The target is the pseudomurein-binding repeat protein from Methanobacteriaceae.

Target sequence: MTYLTLDEYREMVNEIIEIRNTTGEMPEYAQICNITIPRENYCNMIERVNKFILEMGRSPRSIEIG

Starting nanobody, numbered sequentially along its chain: QLQLVESGGGLVQAGGSLRLSCTASGFVLEQGWFRQGPGKEREFVASINSLTGSTYYADSVKGRFTISRDNAKNTLYLQMNSLKSEDTAVYYCAAISNYPKIYNSGGRSGLYWGKGTRVTVSS

All structures and effects on binding described here are computed predictions, not laboratory measurements.

## Positions 27 and 98

What does F27Y+N98E do to the starting nanobody?

It is predicted to weaken binding. Binder F27 lies against target I17, while binder N98 hydrogen-bonds to target N14 and the backbone of R10. The mutant cannot be placed reliably, perhaps because glutamate lacks asparagine's hydrogen-bond donor, though either swap could be responsible.

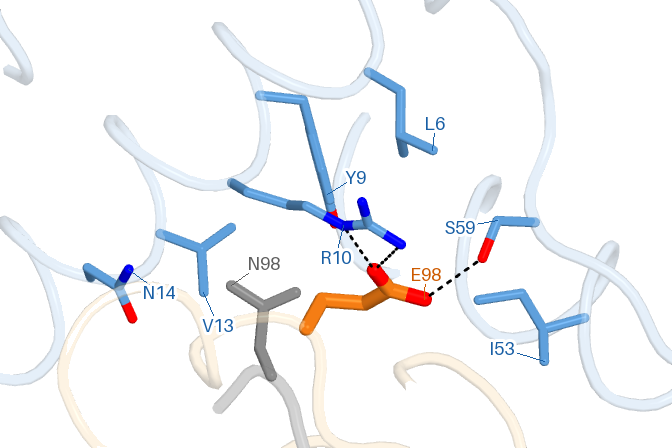
N98E near target R10, V13 and N14, with the old side chain gray, the new one orange and target residues blue. The close-ups each come from a single predicted structure, whose polar contacts are dashed; the text counts only contacts that most of the models share.

## Positions 109 and 111

How does S109G+L111E fare?

Predicted binding is reduced, and the pose is uncertain. Late in the binder's third loop, S109 rests on target R58 and L111 on target I53. A charged glutamate probably suits that isoleucine poorly, and glycine may loosen the loop.

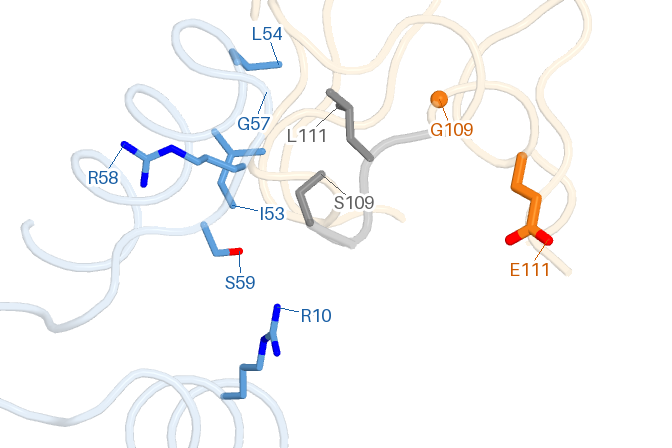
S109G+L111E laid onto the earlier pose, near target I53, R58 and S59.

## Positions 30 and 109

Does E30S+S109F help or hurt?

It is expected to hurt. Binder E30 hydrogen-bonds to target N50 and touches L54. Serine may be too short to do the same, and phenylalanine may crowd target R58, but there is no dependable pose to check.

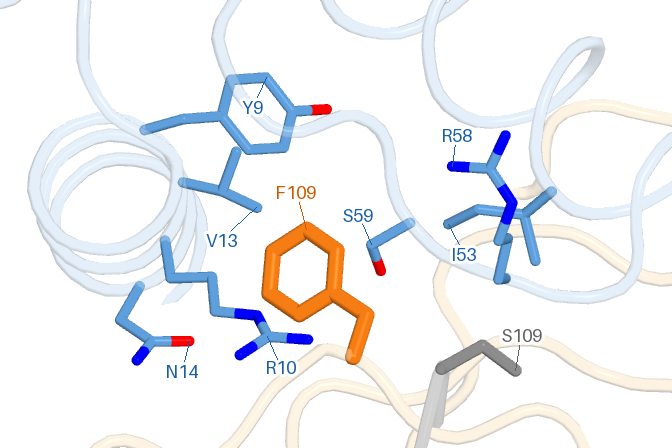
S109F laid onto the earlier pose, near target R10, R58 and S59.

## Positions 30 and 111

What comes of E30R+L111D?

This mutant is expected to be a much weaker binder, with no clear placement. One swap reverses the charge on the partner of target N50, and the other puts an acid beside target I53, where leucine offered a hydrophobic contact.

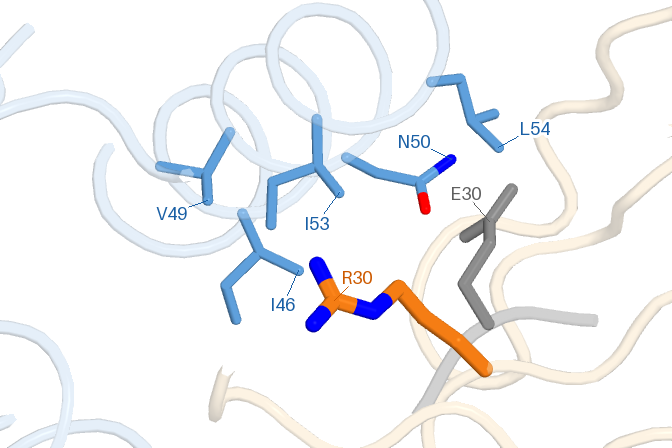
E30R near target N50, I53 and L54.

## Positions 51 and 96

What happens with L51D+I96P?

Predicted binding is sharply reduced, leaving the pose unresolved. Binder L51 leans on target R20 and M26, and binder I96 on the helical patch of target N50, I53 and L54. Aspartate plausibly spoils the first contact, while proline may distort the base of the third loop.

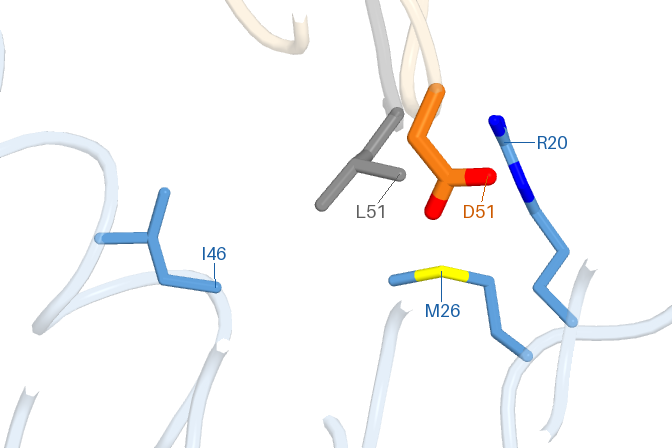
L51D laid onto the earlier pose, near target R20, M26 and I46.

## Positions 27 and 29

How does the first loop take F27D+L29F?

The pair is predicted to weaken binding. Binder F27 and L29 cover target I17 and V13, one helical turn apart. With no trustworthy pose for the mutant, the added charge and the added bulk both remain possible causes.

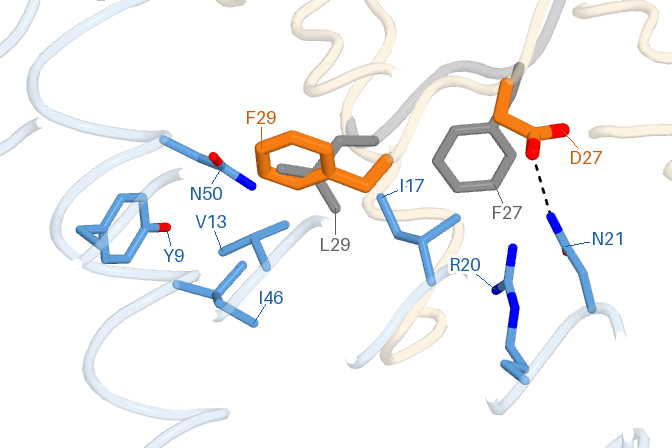
F27D+L29F near target V13, I17 and R20.

## Positions 49 and 109

Where does N49R+S109T lead?

It is expected to hurt badly, and no convincing pose emerges. Binder N49 only grazes target I46 and N50, so a long arginine may lack room there. Threonine also adds a branch beside target R58.

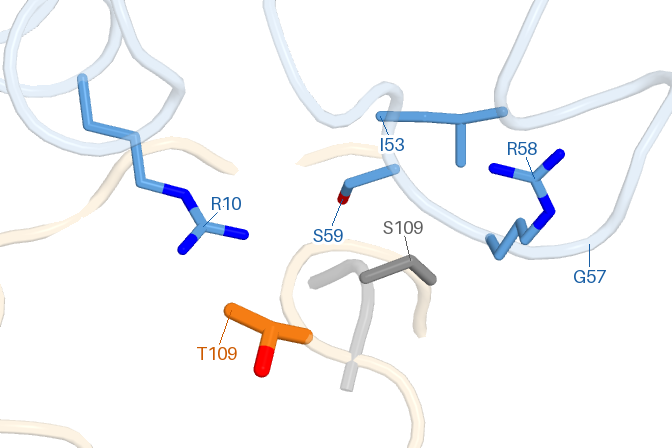
S109T near target G57, R58 and S59.

## Position 99

What is the effect of Y99R?

Predicted binding is improved, and this mutant becomes the working design. Neither tyrosine nor arginine holds a steady contact with the target. Elsewhere, binder P100 now meets target R10, and binder S109 gains a backbone hydrogen bond to target S59. The benefit may be indirect, through the shape of the third loop.

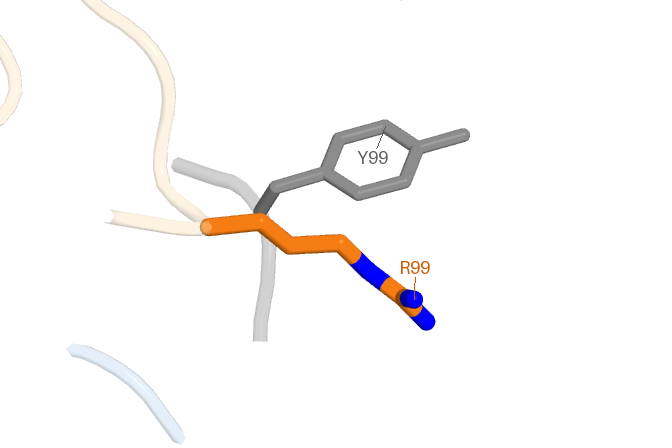
Y99R, with no target residue close enough to be drawn.

## Histidine at 96

How does I96H compare with the working design?

It is expected to be a far weaker binder and cannot be placed with confidence. Isoleucine fits against target N50, I53 and L54, a largely hydrophobic patch that probably accommodates a polar ring poorly.

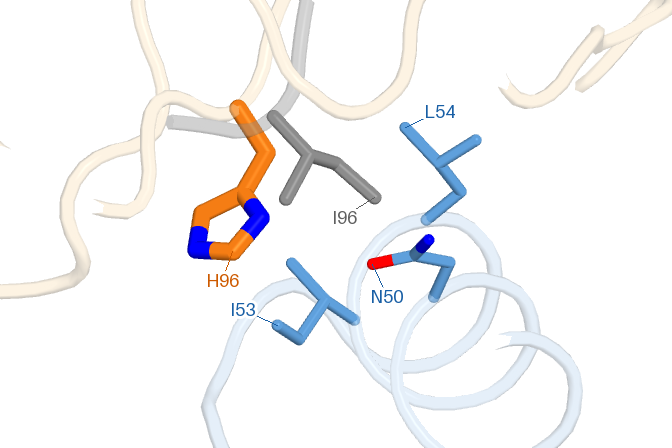
I96H near target N50, I53 and L54.

## Position 98

What does N98D change?

It is predicted to weaken binding greatly, with no settled pose. Aspartate keeps asparagine's shape, but its side chain cannot donate a hydrogen bond. That suggests the amide's bonds to target N14 and the R10 backbone matter more than any attraction to the arginine's charge.

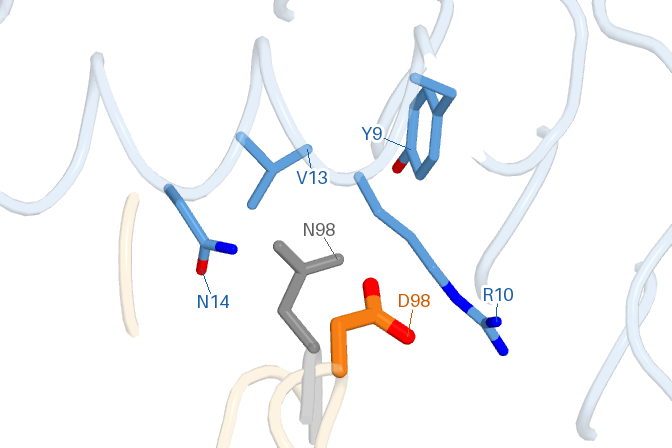
N98D near target Y9, R10, V13 and N14.

## Position 29

What about L29W?

Predicted binding is greatly reduced. In the working design, this leucine nestles against target V13 and I17. Tryptophan is also hydrophobic, so its size is the likely trouble, although the mutant's pose is too uncertain to show a clash.

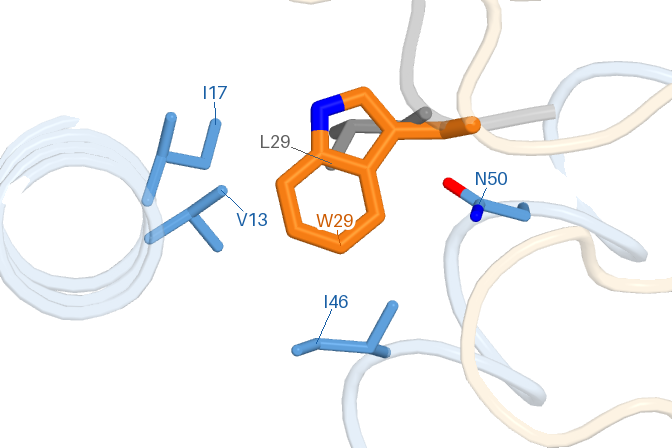
L29W near target V13, I17, I46 and N50.

## Glutamine at 96

How does I96Q turn out?

It is expected to hurt severely, and its placement is unclear. Glutamine is flexible but brings a polar amide to target I53 and L54. Together with I96H, this points to a need for a nonpolar side chain.

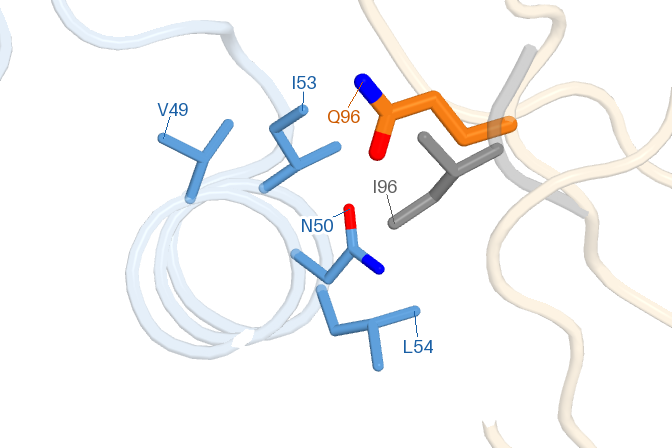
I96Q laid onto the earlier pose, near target N50, I53 and L54.

## Positions 96 and 101

What follows from I96V+K101Y?

The pair is predicted to strengthen binding and joins Y99R in the working design. Valine gives up target N50 but keeps I53 and L54. Tyrosine rests against target R10, where lysine had no steady contact, while binder R108 loses its backbone hydrogen bond to that arginine. Either the compact valine or the new ring could supply the gain.

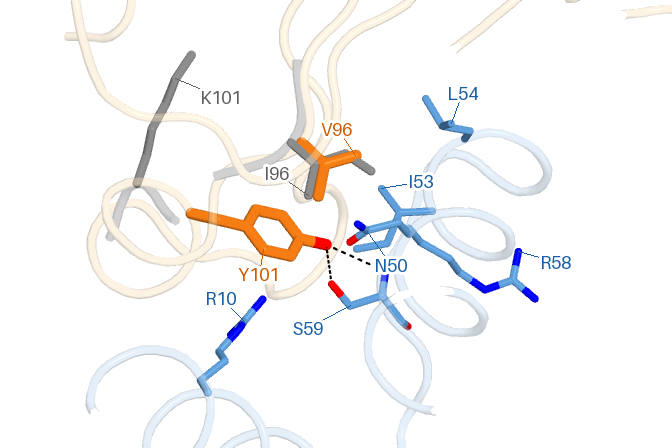
I96V+K101Y near target R10, N50, I53 and L54.

## Positions 29 and 109

How does the working design respond to L29W+S109T?

Predicted binding is much reduced, and no reliable pose is found. Before the swaps, binder L29 contacts target V13, while binder S109 only brushes target G57 and R58. Tryptophan is the likelier cause, given its earlier result alone.

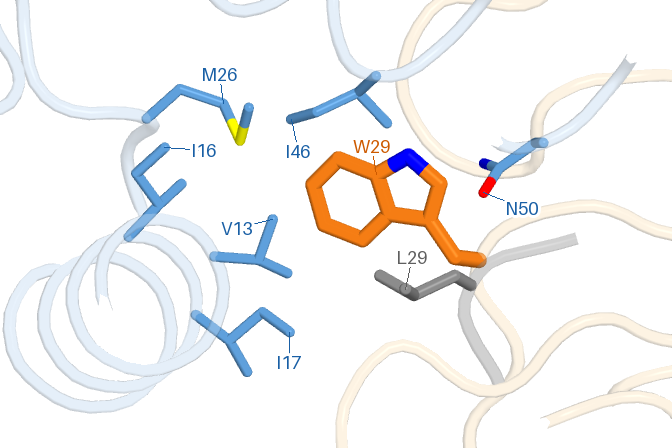
L29W near target V13, I16 and I17.

## Position 47

Which way does S47Y move the prediction?

The mutant is expected to be a much weaker binder. Binder S47, just before the second loop, sits at the edge of target L54. A large ring may not fit there, though the pose is too doubtful to confirm it.

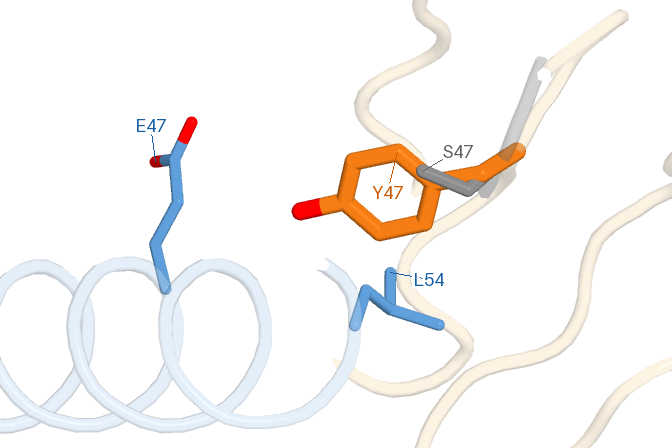
S47Y near target E47 and L54.

## Positions 27 and 101

What does F27R+Y101Q bring?

It is predicted to weaken binding markedly. Arginine still reaches target I17, but glutamine loses tyrosine's contact with target R10, and binder L51 parts from target R20. The missing ring may matter, as may a positive charge placed near R20.

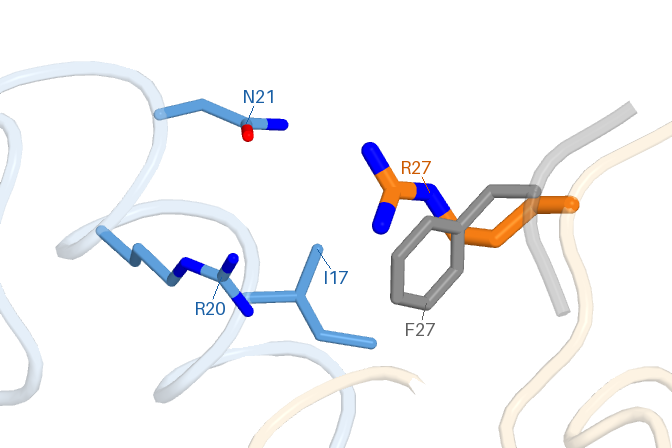
F27R near target I17, R20 and N21.

## Positions 47 and 52

How does S47R+T52L perform?

It is expected to hurt a great deal. Arginine meets target K51 and L54, and leucine meets target C43 and E47, where the old residues made only glancing contact. Binder S54 gains a hydrogen bond to target E47, and binder R108 regains its bond to target R10. These added contacts do not explain the loss, though repulsion from K51 might contribute.

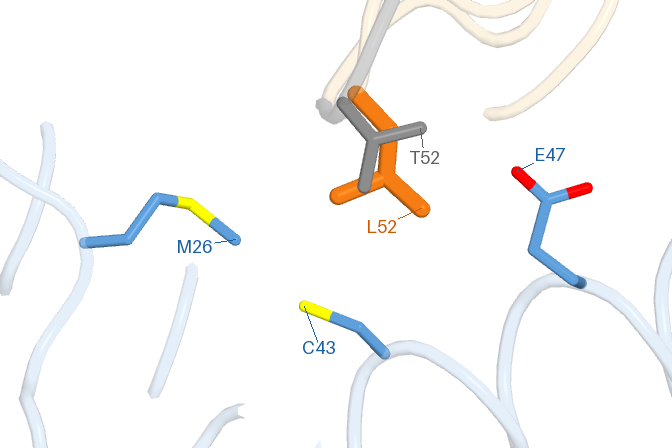
T52L near target M26, C43 and E47.

## Positions 27 and 50

What results from F27E+S50V?

Predicted binding is improved, so both swaps enter the working design. Glutamate trades phenylalanine's fuller contact with target I17 for a light touch on I17 and N21. Valine, like serine, just skims target R20. The contacts offer no clear reason, although glutamate may benefit from R20's positive charge.

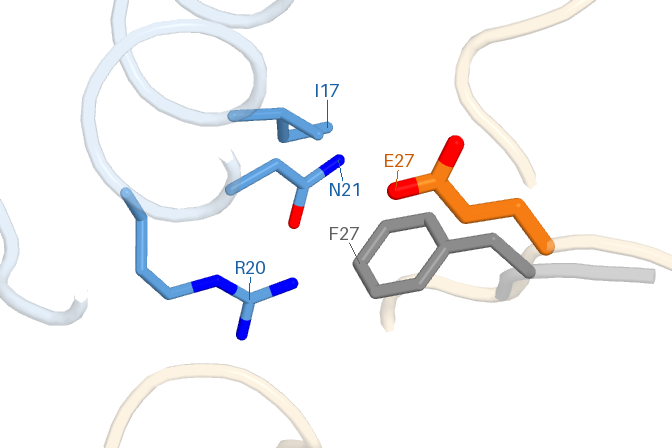
F27E near target I17, R20 and N21.

## Position 30

What does E30I do?

It is predicted to weaken binding substantially. Isoleucine still lies against target N50 and L54 but cannot keep the hydrogen bond to N50, and binder T52 loses contact with target C43. Filling this space seems insufficient without the polar bond.

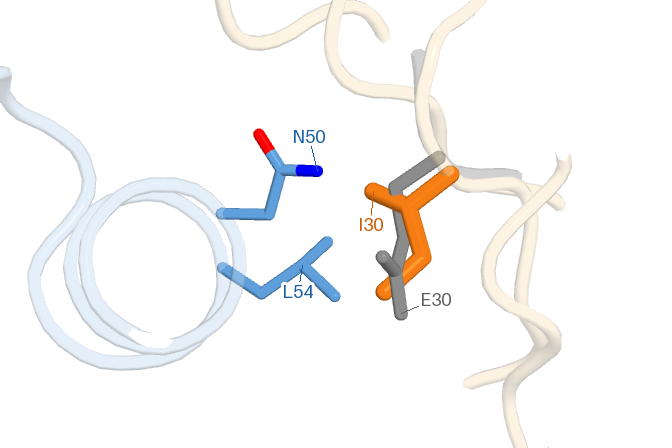
E30I near target N50 and L54.

## The overall picture

Which design leads, and what does this target want?

The best design carries F27E+S50V+I96V+Y99R+K101Y and is expected to be a much stronger binder than the start, with a confidently modelled interface.

Its sequence: QLQLVESGGGLVQAGGSLRLSCTASGEVLEQGWFRQGPGKEREFVASINVLTGSTYYADSVKGRFTISRDNAKNTLYLQMNSLKSEDTAVYYCAAVSNRPYIYNSGGRSGLYWGKGTRVTVSS

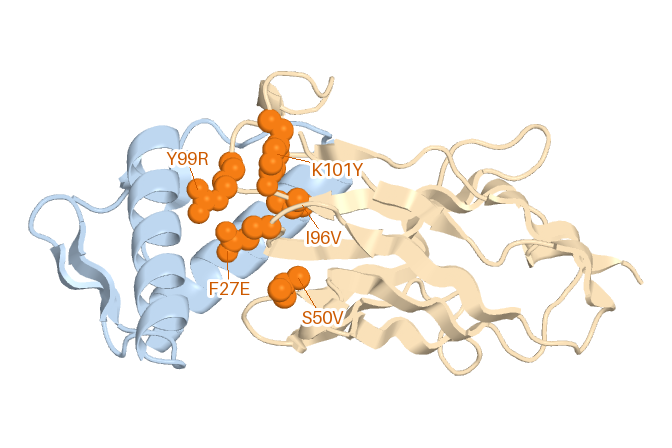
The whole final complex, with the target pale blue, the binder pale orange and side chains that differ from the start as orange spheres.

The predictions favor well-fitted hydrophobic side chains on the target's helices: binder L29 against target V13 and I17, and binder F34, V96 and L111 around target I53 and L54. Binder L51 covers target R20 and M26, with binder T52 against target C43. The favored polar anchors are a glutamate at binder 30 for target N50, an asparagine at binder 98 for target R10 and N14, and the backbone of binder S109 for target S59.

They also favor arginine at binder 99, apparently indirectly, while binder E27, V50, V96 and Y101 are supported only in pairs. In the binder, they argue against bulky rings at 29 or 47, polar side chains at 96, an acid at 98 and loss of the hydrogen bond at 30. Acids at 51 and 111 look unfavorable too, though each appears only alongside another swap.